Engineer: The target is a TRASH domain-containing protein from Chloroflexota: MLRVFSNIFSSKDKARDPVCSMQVDIEAASGGTHEYGGKTYYFCGPGCKVAFSKEPEAYLSGKKKIQM

The starting minibinder is: SSKFEELLKGVKGDKESKIKVLKKLYKMMAEDFKENGLEPLLEPLEMFRKNVMALVDVDEPDLALKVVKTEMEKMKNEAQMLKAASNAEAVLNA

Predicted complex (target, then binder):
């Protein structure tokens, strides 16, 4: 555990899928990635990537959430 | 042949009917996995459900159904492999 206190790159950390709110491994994001507004977003699957690509601001603002 | 495939055959062309079928399919699959000791597949199933519903959320229900047919087949194969491995282990341990 040489980097217990350093989270700058967080290479083992997860990213939250902005569409479904599931945590995904950045290196194993099976849904791929999409760049928007200078940031990279990660997805749990291709459906979430398509939805985000069509309406990115709706999900980032919180106006849309996947209903349970 | 399966109850899941029969449910998909009953899907009508309107958006509301497609949403109802997708919700019912997920519920049936989740119940089936719980009843058959396939709890490890519930998290992948939730990921699958959220991805399909994301397509519905942006008004792509036809694409959502297309994705469901592909992913459901994958989930069925995974379930069959898990059951086969469990059965083989039981036979070897008898």
């Amino acid at each position: 555990m040489l980097r217990v206190f350093s989270n700058i790159f967080s290479s083992k950390d997860k990213a939250r899928d902005p569409v479904c709110s599931m945590q995904v491994d950045i290196e194993a994001a099976s849904g791929g990635t999409h760049e928007y507004g200078g940031k990279t977003y990660y997805f749990c699957g291709p459906g979430c990537k398509v939805a985000f690509s069509k309406e990115p601001e709706a999900y980032l603002s919180g106006k849309k959430k996947i209903q349970m | 042949s399966s109850k899941f495939e029969e449910l998909l055959k009953g899907v009508k062309g309107d958006k509301e009917s497609k949403i109802k079928v997708l919700k019912k399919l997920y519920k049936m699959m989740a119940e089936d996995f719980k009843e058959n000791g396939l709890e490890p597949l519930l998290e992948p199933l939730e990921m699958f459900r959220k991805n399909v519903m994301a397509l519905v959320d942006v008004d792509e229900p036809d694409l959502a159904l297309k994705v469901v047919k592909t992913e459901m087949e994958k989930m069925k194969n995974e379930a069959q492999m898990l059951k086969a491995a469990s059965n083989a282990e039981a036979v070897l341990n008898a």

Analyst: All structures and binding outcomes here are computed predictions, not experimental measurements.

Engineer: Binder E60, in a loop, forms a salt bridge with target K54. What does E60→Q do?

Analyst: The mutant is predicted to bind worse than the parent sequence, and it has no reliable placement on the target. Glutamine keeps the length but lacks the charge, which suggests the attraction to that lysine matters. E60 stays.

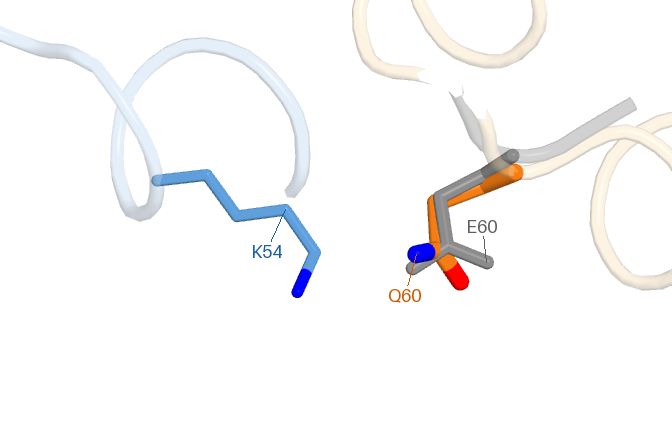
E60→Q beside target K54, with the old side chain gray, the new one orange and the target blue. Dashes in these pictures mark polar contacts in a single prediction; the text follows the consensus of the predictions, so the two can differ.

Engineer: On binder helix 3, A54 rests against target C48 and I66. What about A54→M?

Analyst: It underperforms in silico, so alanine stays. The model finds no convincing bound arrangement, perhaps because methionine needs more room than this close approach allows.

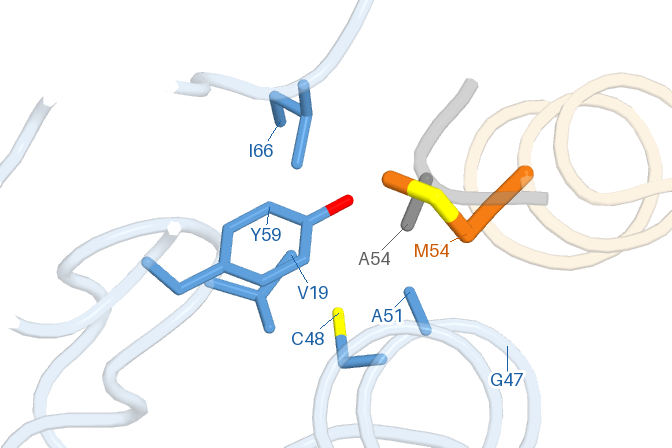
A54→M among target V19, G47, C48, A51, Y59 and I66.

Engineer: Further along, binder D57 hydrogen-bonds to target Y59, makes a backbone hydrogen bond to K64 and touches I66. How does D57→N fare?

Analyst: The predicted effect is negative, and the docking becomes uncertain. Asparagine is similar in shape, so the lost charge or altered hydrogen bonding is the likely cause. Aspartate is retained.

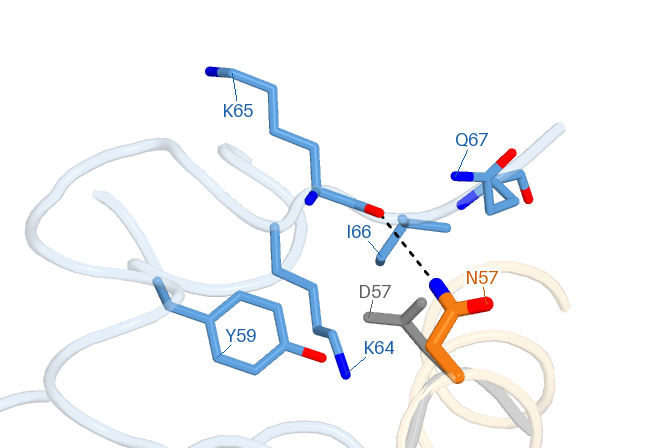
D57→N with target Y59, K64 and I66.

Engineer: Binder R49, also on helix 3, hydrogen-bonds to the backbone of target Q67 and lies against M68. And R49→K?

Analyst: Predicted binding is about the same, and the swap is not kept. Lysine makes no lasting target contact, while binder M53 picks up target I66. The arginine's contacts seem dispensable or easily offset.

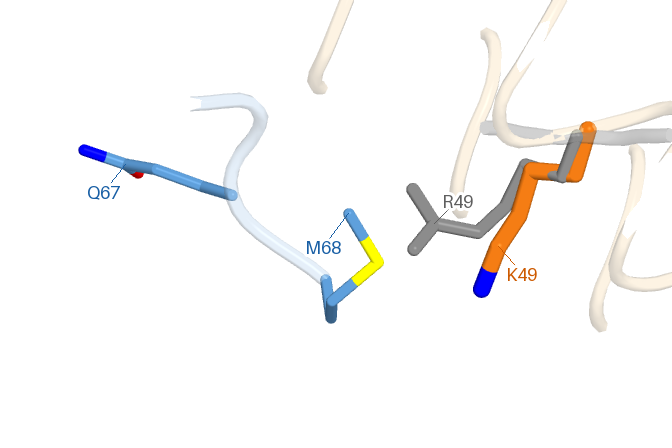
R49→K near target Q67 and M68.

Engineer: Binder V58 sits at the end of helix 3 among target A51, K54, E55 and Y59, with a backbone hydrogen bond to K54. What happens with V58→W?

Analyst: This is a far poorer predicted binder, with no dependable pose. The large indole probably cannot fit where the compact valine nestles, so V58 remains.

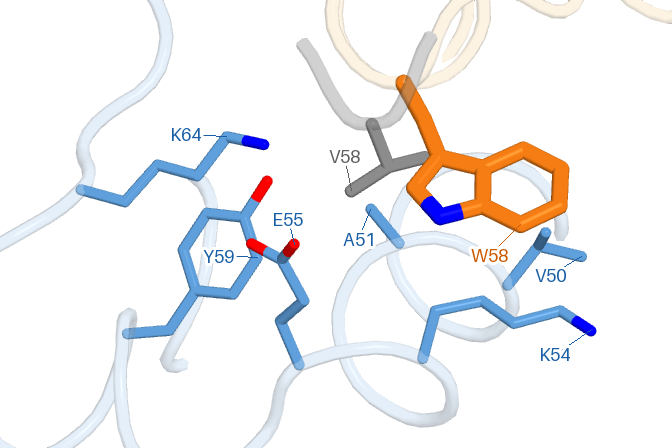
V58→W among target A51, K54, E55 and Y59.

Engineer: A turn earlier, binder L55 covers target G47 and V50. What does L55→Y give?

Analyst: It is predicted to bind worse and is dropped. Its position on the target is unresolved, but a rigid ring with a polar tip may suit this small nonpolar patch less well than leucine.

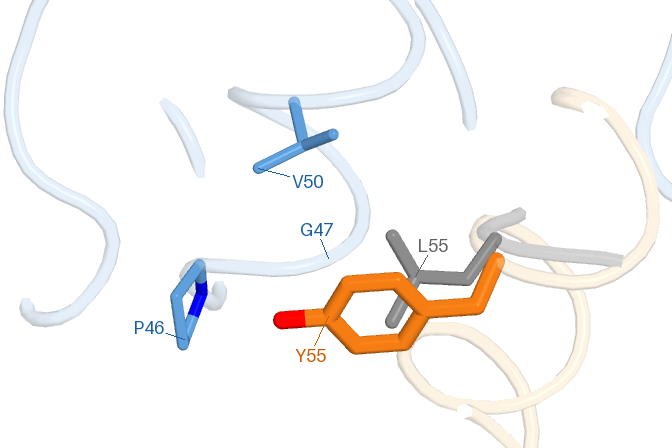
L55→Y beside target P46, G47 and V50.

Engineer: Back at the binder's salt bridge to target K54, what about E60→D?

Analyst: It underperforms by a wide margin in silico, and no trustworthy complex emerges. Aspartate keeps the charge but is a carbon shorter. Together with the glutamine result, that suggests both charge and reach matter, and glutamate stays.

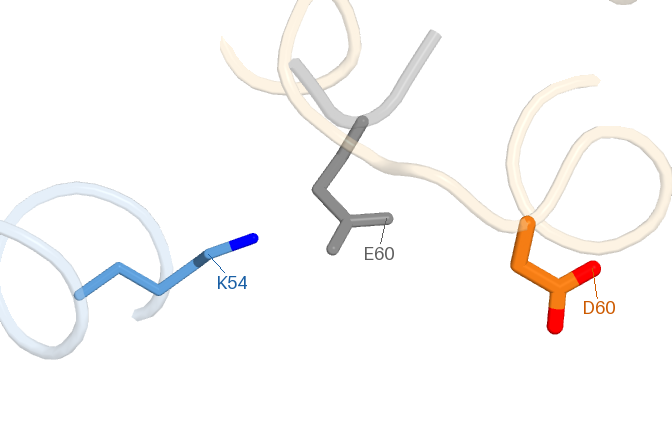
E60→D near target K54, with the mutant laid onto the earlier design's pose.

Engineer: Binder R49 still meets target M68 and the Q67 backbone. How does R49→F do?

Analyst: It is a better predicted binder and becomes the parent sequence. Phenylalanine lies against target M68, and the pose shifts. Binder Y26, E46 and N51 gain contacts with target M68, M22 and C44, respectively. Binder L55 leaves target V50, binder V58 leaves target E55, and binder D57 loses its backbone hydrogen bond to target K64. Aromatic rings pair well with methionine, which may explain the gain, though the shift could also contribute.

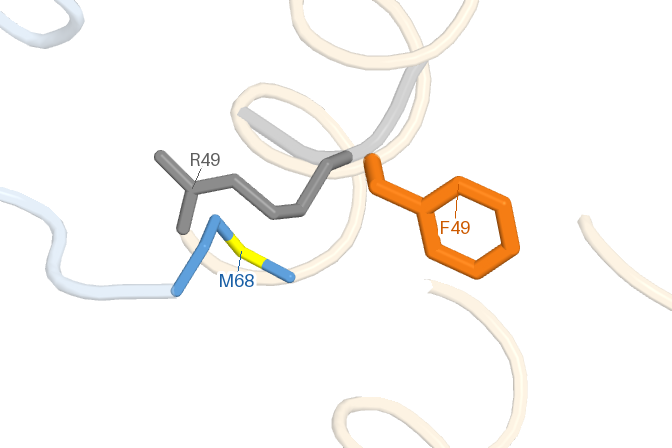
R49→F beside target M68, with the old binder laid onto the new pose.

Engineer: Next door, binder K50 touches target C20, M22, I66 and M68, and hydrogen-bonds to the C20 backbone. What about K50→Y?

Analyst: The predicted effect is neutral, so lysine stays. Tyrosine touches the same residues without the hydrogen bond, while binder K23 reaches target M68 and binder D57 reaches target I66. Packing may make up for the missing bond.

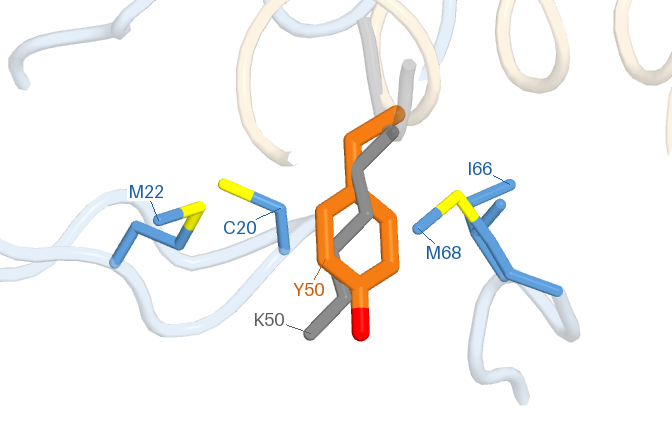
K50→Y among target C20, M22, I66 and M68.

Engineer: Binder E78, on helix 4, has no regular contact with the target. Does E78→S matter?

Analyst: It performs about like the parent sequence in silico and is not adopted. Serine also stays clear of the target, which probably explains the result.

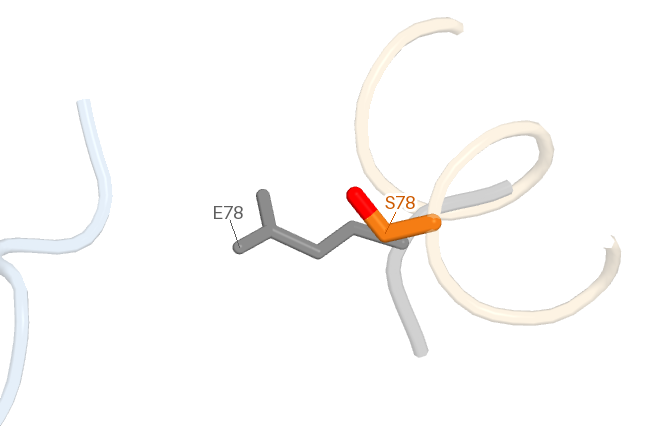
E78→S, with the old binder laid onto the new pose and no target residue close enough to draw.

Engineer: On helix 3, binder M53 touches target M68. What comes of M53→L?

Analyst: This mutant is predicted to bind far better and is the new parent sequence. Leucine contacts both I66 and M68 of the target. Binder K23 gains a hydrogen bond to the target Q67 backbone, and binder L55 and D57 regain target V50 and I66, respectively. Meanwhile, binder N51, A54 and V58 give up target C44, G47 and V50, in that order. The branched side chain plausibly fits this hydrophobic stretch more snugly.

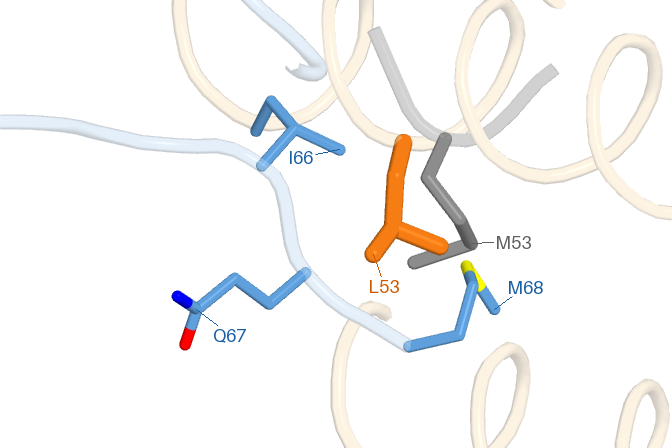
M53→L with target I66, Q67 and M68.

Engineer: Earlier in that helix, binder M47 leans on target M22 and C44. And M47→R?

Analyst: Predicted binding hardly moves, and methionine stays. Arginine keeps both partners, though binder A54 loses target I66. Its long hydrocarbon stem can probably stand in for methionine.

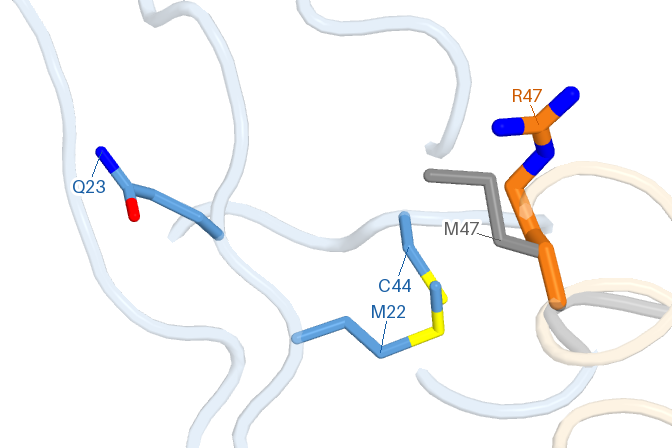
M47→R beside target M22, Q23 and C44.

Engineer: Binder K24, on helix 2, makes no persistent target contact. What does K24→E do?

Analyst: It is neither a better nor a poorer predicted binder, so it is set aside. Glutamate finds no partner on the target either, and the reversed charge is presumably too remote to matter.

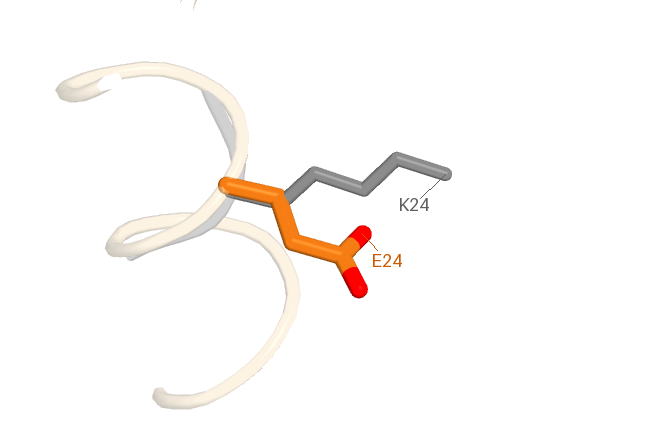
K24→E, with no target residue close enough to draw.

Engineer: Binder L55 again lies over target G47 and V50. How about L55→E?

Analyst: The predicted effect is strongly negative, with no credible docking, and leucine is kept. Burying a charge against a nonpolar surface is costly. With tyrosine also losing here, the site appears to prefer a moderately sized aliphatic group.

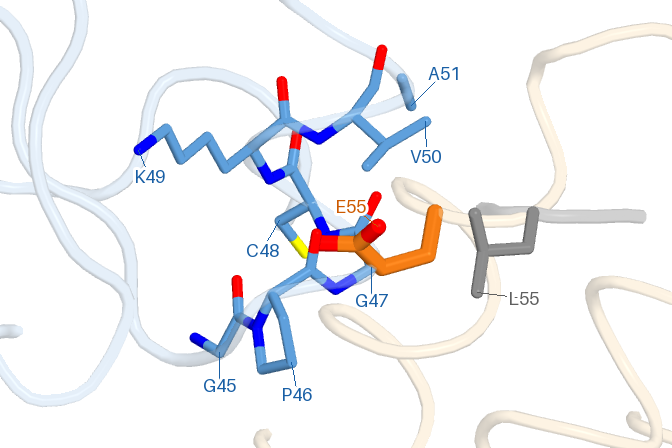
L55→E near target G47, V50 and their neighbors, with the mutant laid onto the earlier design's pose.

Engineer: Binder K74, on helix 4, has no stable partner on the target. What about K74→E?

Analyst: It comes out roughly level in silico, and the parent sequence stands. Glutamate makes no lasting contact either, consistent with a position outside the interface.

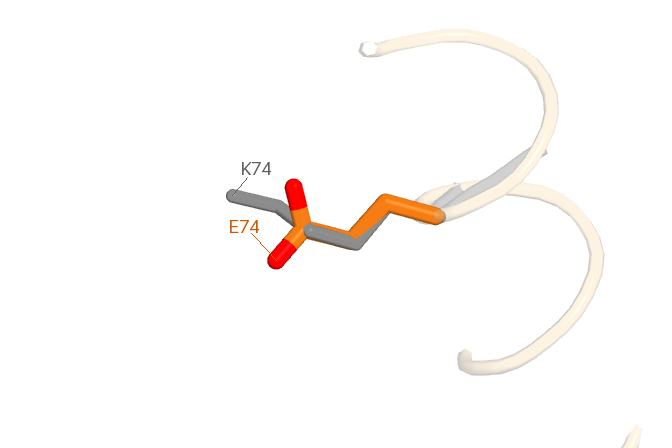
K74→E, with no target residue in drawing range.

Engineer: On the same helix, binder L63 just grazes target V50. What follows from L63→A?

Analyst: It is predicted to bind about as well and is not carried forward. Alanine loses that glancing contact, which apparently contributes little.

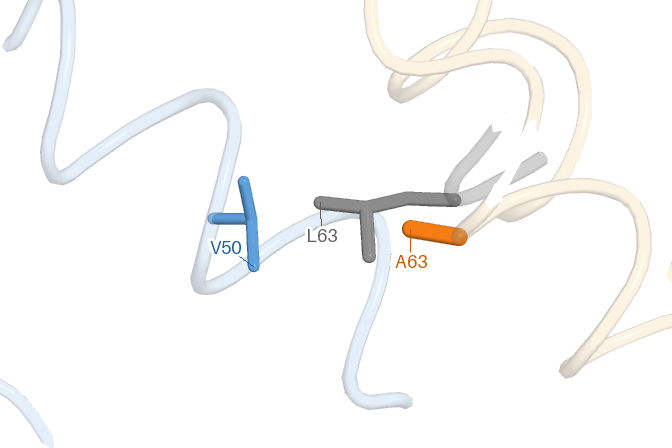
L63→A near target V50.

Engineer: Returning to binder M47, against target M22 and C44, what does M47→W do?

Analyst: There is no clear change in predicted binding, so M47 remains. Tryptophan keeps those contacts, adds target G45 and hydrogen-bonds to the target C44 backbone. Binder E46 loses target M22, binder A54 loses target I66, and binder D57 is no longer close to the like-charged target E55. Gains and losses may cancel, and as with arginine, the position looks tolerant of large side chains.

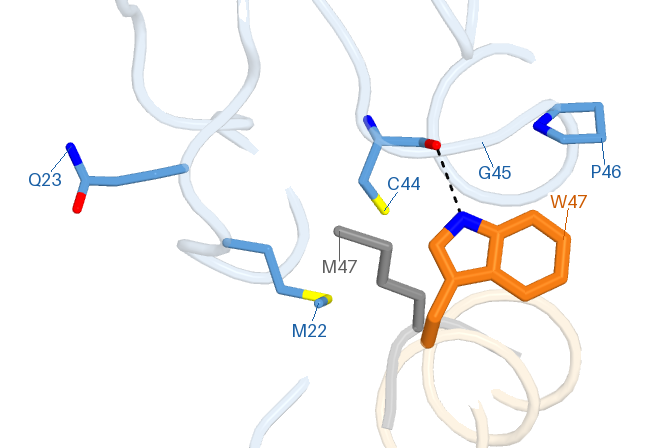
M47→W with target M22, C44 and G45.

Engineer: Binder K27, on helix 2, only brushes target M68. And K27→H?

Analyst: It about matches the parent sequence in silico and is not kept. Histidine hydrogen-bonds to the target M68 backbone, while binder D57 loses target I66, possibly an even trade.

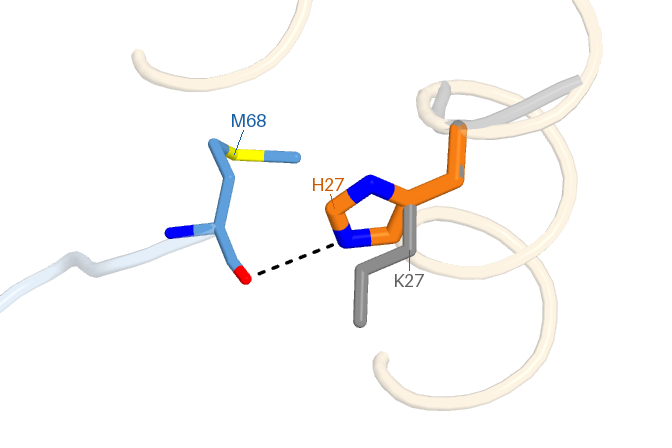
K27→H beside target M68.

Engineer: Which design is best overall?

Analyst: The one carrying R49→F and M53→L, a far better predicted binder than the start, with a confidently modelled interface: SSKFEELLKGVKGDKESKIKVLKKLYKMMAEDFKENGLEPLLEPLEMFFKNVLALVDVDEPDLALKVVKTEMEKMKNEAQMLKAASNAEAVLNA

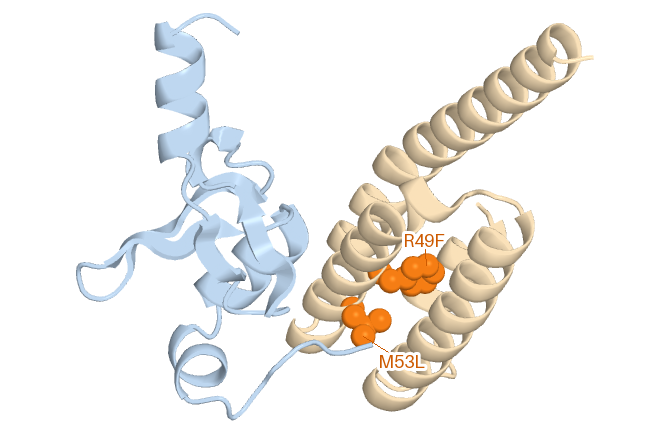
The final complex, with the target pale blue, the binder pale orange and the side chains from R49→F and M53→L as orange spheres.

Engineer: What does this target want from a binder?

Analyst: The predictions favor an interface carried by binder helix 3, with hydrophobic side chains facing the target's C-terminal stretch: phenylalanine at 49 against target M68, and leucine at 53 against target I66 and M68. Further along, they favor a small alanine at 54, leucine at 55 and a compact valine at 58. Binder N51 hydrogen-bonds to the backbone of target G47 and C48, though no swap tests its importance.

They also favor acidic residues facing the target's lysines. Binder D57 pairs with target K64 and hydrogen-bonds to target Y59, while binder E60 appears to need both its charge and its length to hold target K54.

Binder positions 47 and 50 accept the other large side chains tried, and the swaps on helices 2 and 4 make little predicted difference. What the predictions discourage is bulk at 54 or 58, a polar ring or negative charge at 55, neutralizing 57 or 60, and shortening 60.